User: What are the two sequences?

Model: The target is a response regulatory domain-containing protein, possibly just one domain of it: MDHVDHVMIVDDDREIRALAGNFLKKNGLAVTLAADGRQMRSLLESLSVDLIVLDIMMPGDDGLVLCRELRSGKPRRIPLLLLTARSDDMDRVIGLEMGADDYLVKPFSVIELLARLQALVRREPAGTTRLS

The starting binder is a nanobody, numbered sequentially along its chain: QVQLVETGGGLVQAGGSLRLSCVASGGTFSIDAMGWFRQAPGKERDFVAGIIWSSGKTYYQDSVKGRFTISRDNAKNTVYLQMNSLKPEDTAVYYCKAIVTYLSDPPKIARVWGRGTLVTVSS

Predicted complex (target, then binder):
């Protein structure tokens, strides 16, 4: 049975969710969309996802709070890619220090988004080699 | 609630220096990061420099690298921006920003902005 990598996109912008979601689906990924942190939390209770794309500049739901939640207390760390605004380099840096795996600045190419997600999926554990 | 107070802005001739300070106070919190942003007339607020509180790791906008230095005093909850070799294009309102964690149960992260301090660099 073939495994299809499942990406959750968390972003309050409907156009970003639709465009990125449709492009990723066309490129062999399963996609779940969340418009805010409440939806993200609810969906993660019932779904298993392989990657999360998280906008850290959402109104009402602080993306850094969600980033910290995703990095605390879970038995499995889901690879996390942050979407950031160009003018907010401080949020990007603190998000990476909190344990996000990569970032992408808005506006972004969906081709670049896919490439970064594919790199996160293929990532090997640090320091692991062919010795067993 | 945490408040940020900037000091050190003013008028300076091109090539001169200024040192900005920003103190975080009010309540029980830990600082995750502090930094400086600036907004020139008619432009968006842009990142200038930031410092990660625990590690001391620093980040700079390319146009200020080598001229500006960010530093911190952990005991005073204070971040500094030393601005050297100032140019007229550095003229802006400079804002302090902090990312803090309130020591509550559960802990809460907040983004806090100062009121800003005007820096004017004349030719």
């Amino acid at each position: 049975m073939d495994h299809v990598d499942h990406v959750m996109i968390v972003d309050d912008d409907r156009e970003i969710r639709a465009l990125a979601g449709n492009f990723l689906k066309k490129n062999g990924l399963a996609v779940t969309l969340a418009a805010d942190g409440r939806q993200m939390r609810s969906l993660l209770e019932s779904l298993s996802v392989d990657l999360i794309v998280l906008d850290i500049m959402m109104p009402g739901d602080d993306g850094l709070v969600l980033c910290r939640e995703l990095r605390s207390g879970k038995p499995r760390r889901i690879p996390l890619l942050l979407l950031t605004a160009r003018s907010d380099d401080m949020d990007r840096v603190i998000g990476l220090e909190m344990g996000a795996d990569d970032y992408l600045v808005k506006p972004f190419s969906v081709i670049e988004l896919l490439a970064r997600l594919q790199a996160l999926v293929r990532r090997e554990p640090a320091g692991t080699t062919r010795l067993s | 609630q945490v408040q940020l107070v900037e000091t050190g802005g003013g008028l300076v001739q091109a090539g001169g220096s200024l040192r900005l300070s920003c103190v975080a106070s009010g309540g029980t919190f830990s600082i995750d990061a502090m930094g400086w942003f600036r907004q020139a007339p008619g432009k968006e607020r842009d990142f200038v420099a930031g410092i990660i509180w625990s590690s001391g790791k620093t980040y700079y906008q390319d146009s200020v690298k080598g001229r500006f230095t960010i530093s911190r005093d952990n005991a005073k909850n204070t971040v500094y921006l030393q601005m050297n070799s100032l140019k007229p294009e550095d003229t802006a309102v400079y804002y302090c920003k902090a990312i803090v964690t309130y020591l509550s149960d559960p802990p809460k992260i907040a983004r806090v902005w100062g009121r800003g301090t005007l820096v004017t660099v004349s030719s």

User: Where does it sit?

Model: It covers the target's helical residues Leu64, Val65, Arg68, Met90, Val93 and Ile94, with acidic Asp62, Asp88, Asp91 and Glu97 nearby. All structures and binding effects here are computed, not measured.

User: What happens with the binder replacements alanine 33 to serine, isoleucine 109 to valine and arginine 111 to lysine?

Model: Predicted affinity decreases sharply, and no reliable pose emerges. In the starting binder, CDR1's Ala33 touches target Met90 and CDR3's Ile109 rests on Leu64, Val65 and Arg68. Arg111, also in CDR3, bridges target Asp62 and Asp91 and hydrogen-bonds to Ile56's backbone. Lysine may not reproduce that network, but it isn't tested alone.

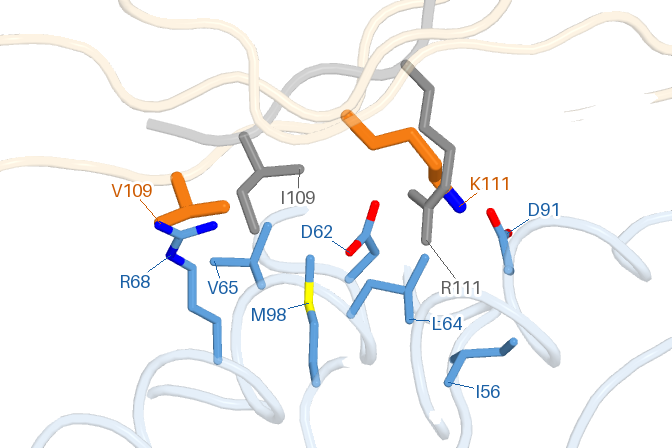
Arginine 111 to lysine and isoleucine 109 to valine, with old side chains gray, new ones orange, and target residues including Asp62, Leu64 and Asp91 blue. Throughout, dashed lines are the polar contacts of just the one model drawn; some don't hold up in repeat predictions, and the text doesn't count them.

User: And methionine 34 to tryptophan, threonine 101 to valine and arginine 111 to tyrosine?

Model: This candidate is a far poorer predicted binder, with no dependable placement. CDR1's Met34 only grazes target Met90. Valine cannot make the hydrogen bond from CDR3's Thr101 to target Arg68, and tyrosine lacks Arg111's charge, so several causes are plausible.

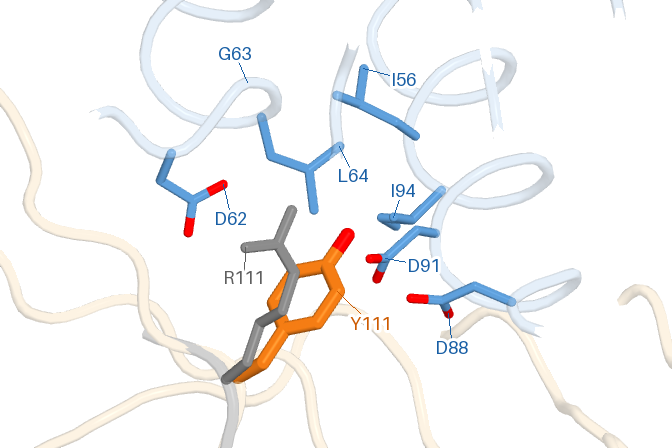
Arginine 111 to tyrosine, overlaid on the earlier pose near target Asp62 and Asp91.

User: What about threonine 101 to isoleucine alone?

Model: It is predicted to destabilize the complex greatly, leaving the pose uncertain. Isoleucine is branched like threonine but has no hydroxyl, suggesting that the hydrogen bond to target Arg68 matters.

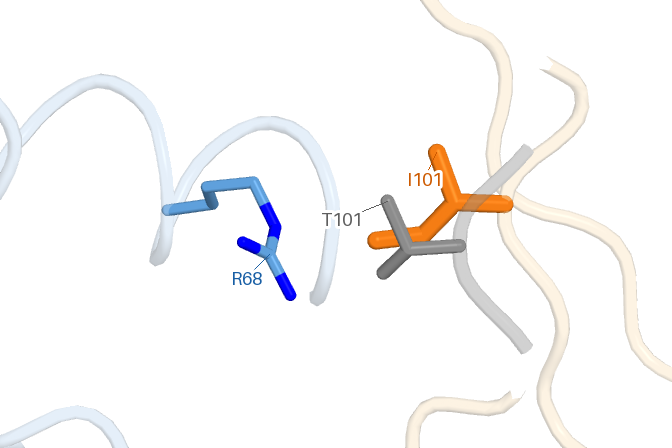
Threonine 101 to isoleucine beside target Arg68.

User: Aspartate 32 to phenylalanine, alanine 33 to arginine and isoleucine 99 to valine?

Model: These are expected to hurt badly, and the binder finds no clear position. CDR1's Asp32 can no longer pair with target Arg68, a charge replaces the alanine beside Met90, and CDR3's Ile99 shrinks where it meets Leu64, Met90, Asp91 and Ile94. Their effects can't be separated.

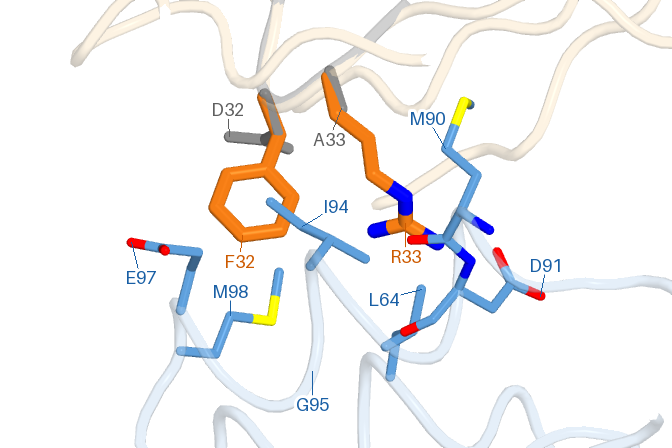
Aspartate 32 to phenylalanine and alanine 33 to arginine, overlaid on the earlier pose near target Met90 and Ile94.

User: Aspartate 32 to tyrosine, tyrosine 59 to asparagine and alanine 98 to methionine?

Model: Predicted affinity decreases steeply, without a trustworthy structure. Besides Asp32's charge, this removes the CDR2 ring lying on target Val93 and enlarges a CDR3 residue that only brushes Met90. Any could be responsible.

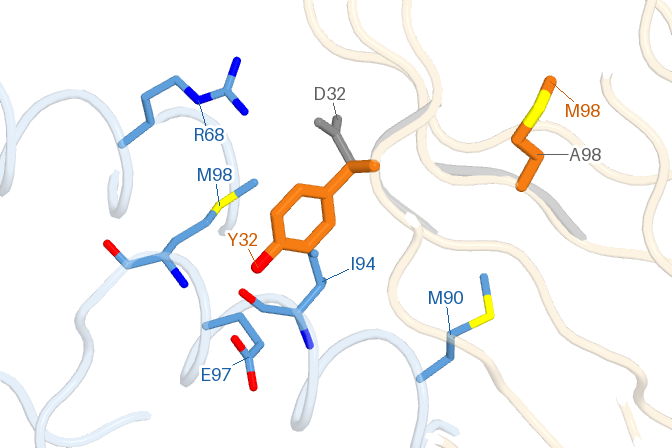
Aspartate 32 to tyrosine and alanine 98 to methionine, overlaid on the earlier pose near target Arg68 and Met90.

User: How does proline 107 to arginine fare?

Model: It is predicted to stabilize the complex and becomes the running best. This CDR3 proline has no lasting target contact, whereas arginine forms a salt bridge with target Asp61. That apparently outweighs its closeness to positive Arg41 and losses elsewhere, including the bridge from binder Lys97 to Asp91.

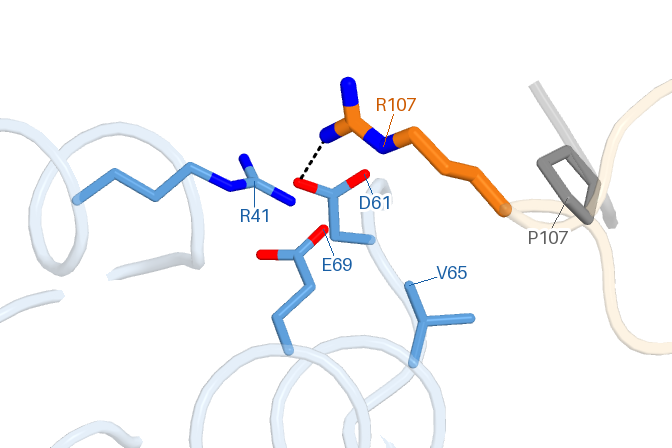
Proline 107 to arginine near target Asp61 and Arg41, with the old binder overlaid on the new pose.

User: From there, aspartate 32 to isoleucine, isoleucine 52 to alanine and arginine 111 to lysine?

Model: The candidate is a much poorer predicted binder, with an unresolved pose. Asp32 and CDR2's Ile52 both touch target Ile94 in the running best, and Ile52 also meets Glu97. Alanine may leave a gap there, while lysine may weaken Arg111's two salt bridges.

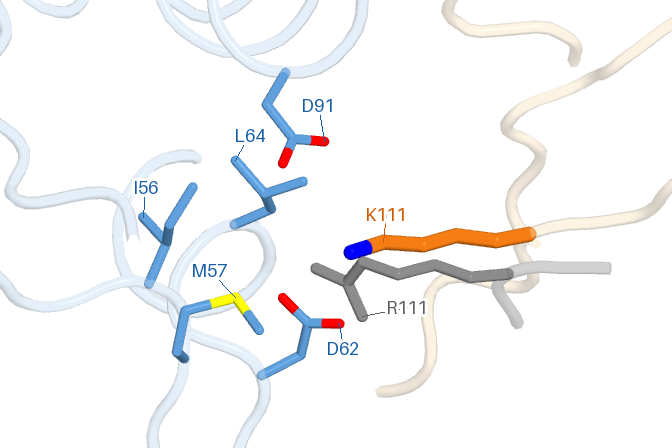
Arginine 111 to lysine near target Asp62 and Asp91.

User: Isoleucine 109 to tyrosine?

Model: Predicted affinity is essentially unchanged, so Ile109 stays. Tyrosine keeps the contacts with target Leu64 and Val65, reaches Met98, and hydrogen-bonds to Arg68 and, through backbone, Asp62. The contacts don't explain why this brings no gain.

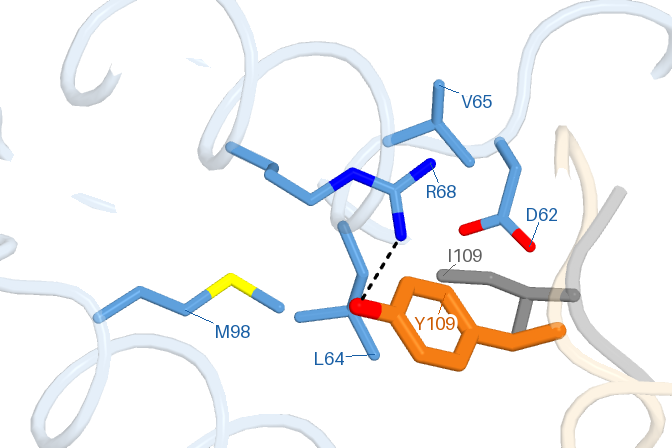
Isoleucine 109 to tyrosine among target Asp62, Leu64, Val65, Arg68 and Met98.

User: Threonine 101 to arginine?

Model: That is expected to hurt severely, and no convincing complex forms. A long positive side chain replaces the hydroxyl bonded to target Arg68. With the isoleucine result, this suggests the position needs something small and polar.

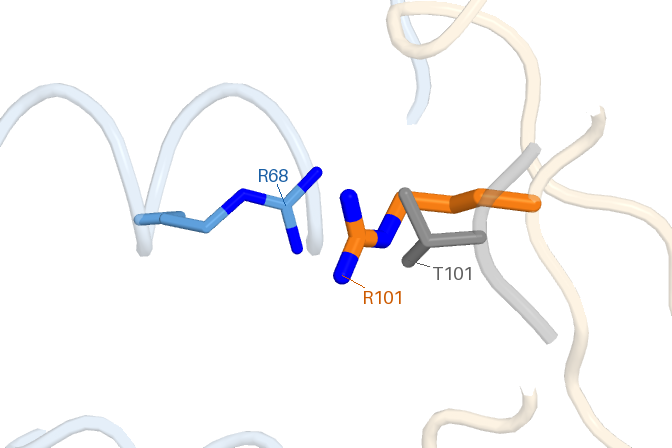
Threonine 101 to arginine beside target Arg68.

User: Aspartate 32 to serine, alanine 33 to lysine and arginine 111 to lysine?

Model: Together they are predicted to destabilize the complex strongly, with no settled pose. Position 32 shrinks beside target Ile94, and position 33 gains a charge near hydrophobic Met90. Lysine 111 is again a suspect, though never isolated.

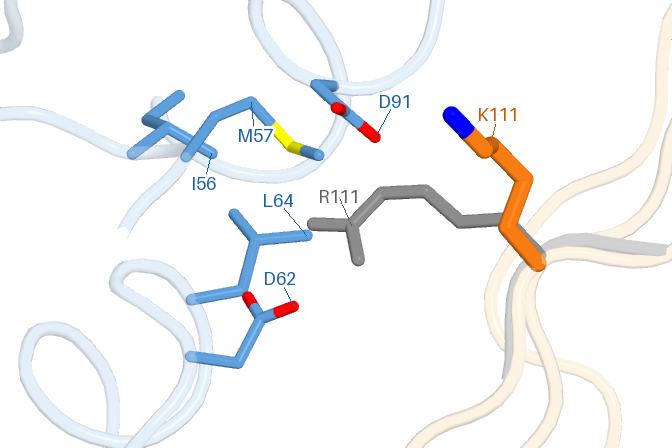
Arginine 111 to lysine, overlaid on the earlier pose near target Asp62 and Asp91.

User: Alanine 33 to isoleucine, isoleucine 52 to leucine and arginine 107 to serine?

Model: This is about an equal predicted binder, and the running best stands. Ile33 lies against target Met90 and Val93, Leu52 trades Ile94 for Val93, and Ser107 gives up the Asp61 bridge. Better packing may offset the lost charge pair.

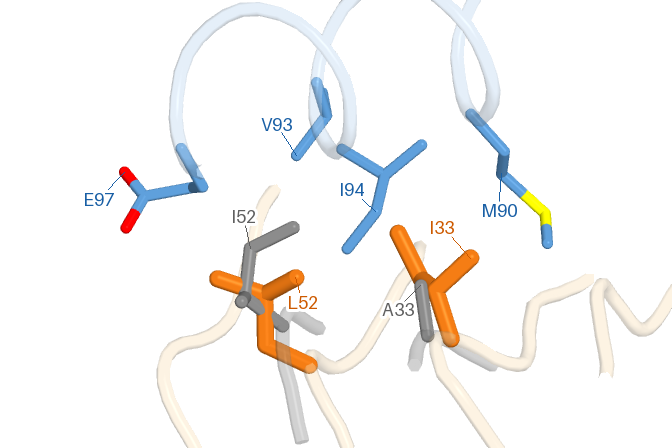
Isoleucine 52 to leucine and alanine 33 to isoleucine near target Met90, Val93 and Glu97.

User: Alanine 33 to methionine, isoleucine 52 to leucine and isoleucine 99 to asparagine?

Model: Predicted affinity increases, and all three enter the running best. Met33 spreads over target Met90, Val93 and Ile94, where alanine makes little contact, and Leu52 keeps touching Glu97. Asn99 adds a hydrogen bond to Asp91, while Arg107 gains a backbone bond with Asp62. Hydrophobic cover and polar pairing probably both contribute, though no replacement is isolated.

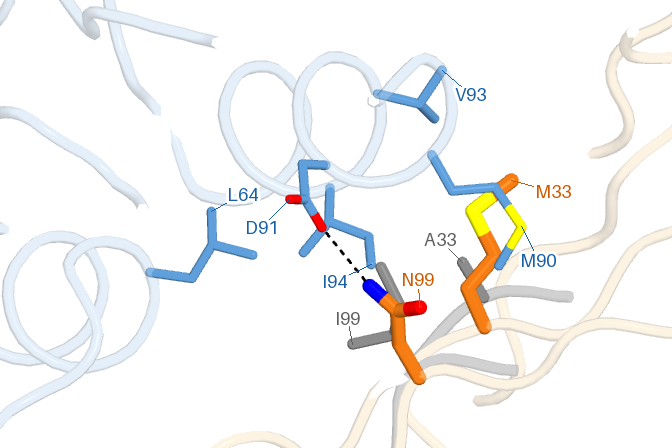
Isoleucine 99 to asparagine and alanine 33 to methionine near target Met90, Asp91, Val93 and Ile94.

User: Isoleucine 109 to leucine?

Model: It is expected to make little difference and isn't kept. Its contacts shift from target Asp62 and Val65 to Leu64 and Val65, while binder Arg107 swaps Asp61 for Glu69, seemingly an even trade.

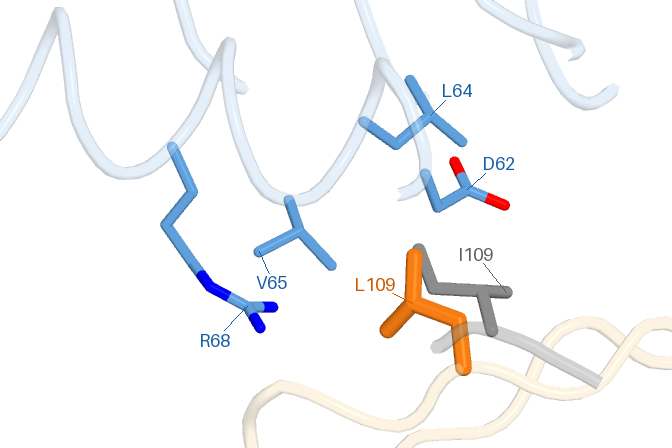
Isoleucine 109 to leucine near target Asp62, Leu64 and Val65.

User: Methionine 33 to phenylalanine, leucine 52 to lysine and asparagine 99 to histidine?

Model: Predicted affinity decreases drastically, and the docking becomes unreliable. Two rigid rings may crowd target Met90 and Ile94 or disrupt the bond to Asp91. Lysine could in principle pair with Glu97, but the combination hides its effect.

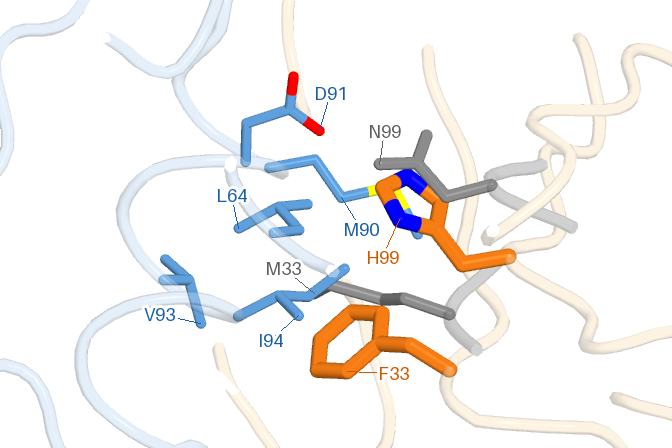
Asparagine 99 to histidine and methionine 33 to phenylalanine near target Met90, Asp91 and Ile94.

User: Lysine 57 to asparagine, arginine 107 to lysine and arginine 111 to aspartate?

Model: This is a far poorer predicted binder, lacking a credible pose. All three original residues form salt bridges: CDR2's Lys57 with target Glu97, Arg107 with Asp61, and Arg111 with Asp62 and Asp91. Aspartate facing those last two acids is a likely source of repulsion.

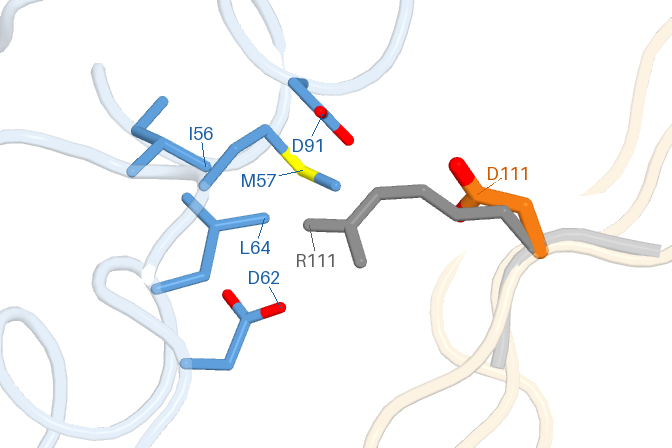
Arginine 111 to aspartate, overlaid on the earlier pose near target Asp62 and Asp91.

User: Aspartate 32 to tryptophan, isoleucine 109 to leucine and alanine 110 to serine?

Model: These are expected to help and join the running best. Trp32 exchanges a salt bridge with target Arg68 for broad packing across Leu64, Val65, Arg68, Ile94 and Met98. Leu109 touches Asp62 and Leu64 but is neutral alone, and CDR3's position 110 makes no persistent contact either way. Tryptophan is therefore the likeliest contributor, although the earlier candidates with rings here, which carry other replacements, fare badly.

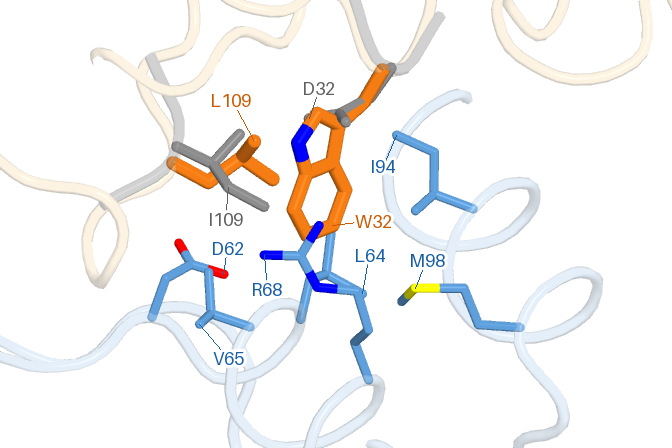
Aspartate 32 to tryptophan and isoleucine 109 to leucine near target Leu64, Arg68, Ile94 and Met98.

User: Leucine 52 to asparagine, tyrosine 59 to alanine and arginine 107 to tyrosine?

Model: They are predicted to destabilize the complex greatly, and no pose is well supported. Leu52 and Tyr59 cover target Val93 and Glu97, Tyr59 hydrogen-bonds to Glu97, and Arg107 pairs with Asp61. Losing these together may be too costly.

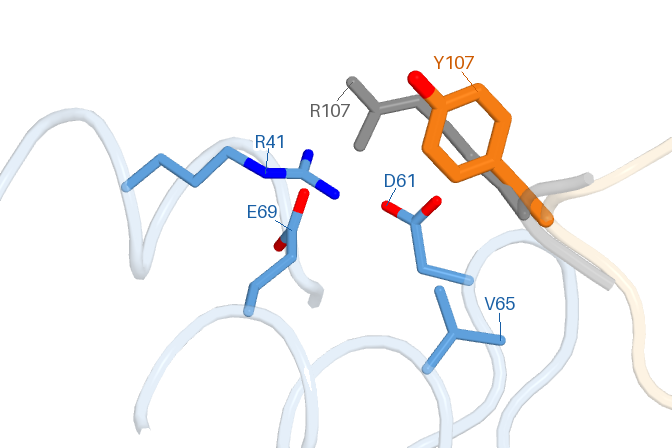
Arginine 107 to tyrosine near target Arg41 and Asp61.

User: Which design is best overall?

Model: The one carrying Trp32, Met33, Leu52, Asn99, Arg107, Leu109 and Ser110 is a far better predicted binder than the start, with a confidently modelled interface: QVQLVETGGGLVQAGGSLRLSCVASGGTFSIWMMGWFRQAPGKERDFVAGILWSSGKTYYQDSVKGRFTISRDNAKNTVYLQMNSLKPEDTAVYYCKANVTYLSDPRKLSRVWGRGTLVTVSS

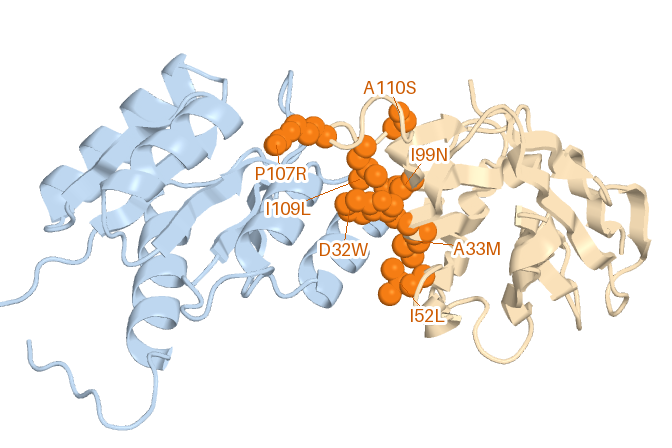
The final complex, with the target pale blue, the binder pale orange and side chains differing from the start as orange spheres.

User: What does this target want from a binder?

Model: The predictions favor hydrophobic cover for its helices. Binder Trp32 spans the patch around target Leu64, Ile94 and Met98. Flexible Met33 and framework Phe37 and Phe47 meet Met90, while Leu52 and Tyr59 cover Val93. Position 109 tolerates isoleucine, leucine or tyrosine.

They also favor positive or polar partners for the target's acids: Arg107 for Asp61, Arg111 for Asp62 and Asp91, Asn99 for Asp91, and Lys57 for Glu97.

The clearest thing to avoid is replacing binder Thr101 with a larger hydrophobic or positive residue. Replacing Arg111, putting a positive charge at 33, or shrinking 52 or 59 also looks unfavorable, though that evidence comes only from combined replacements.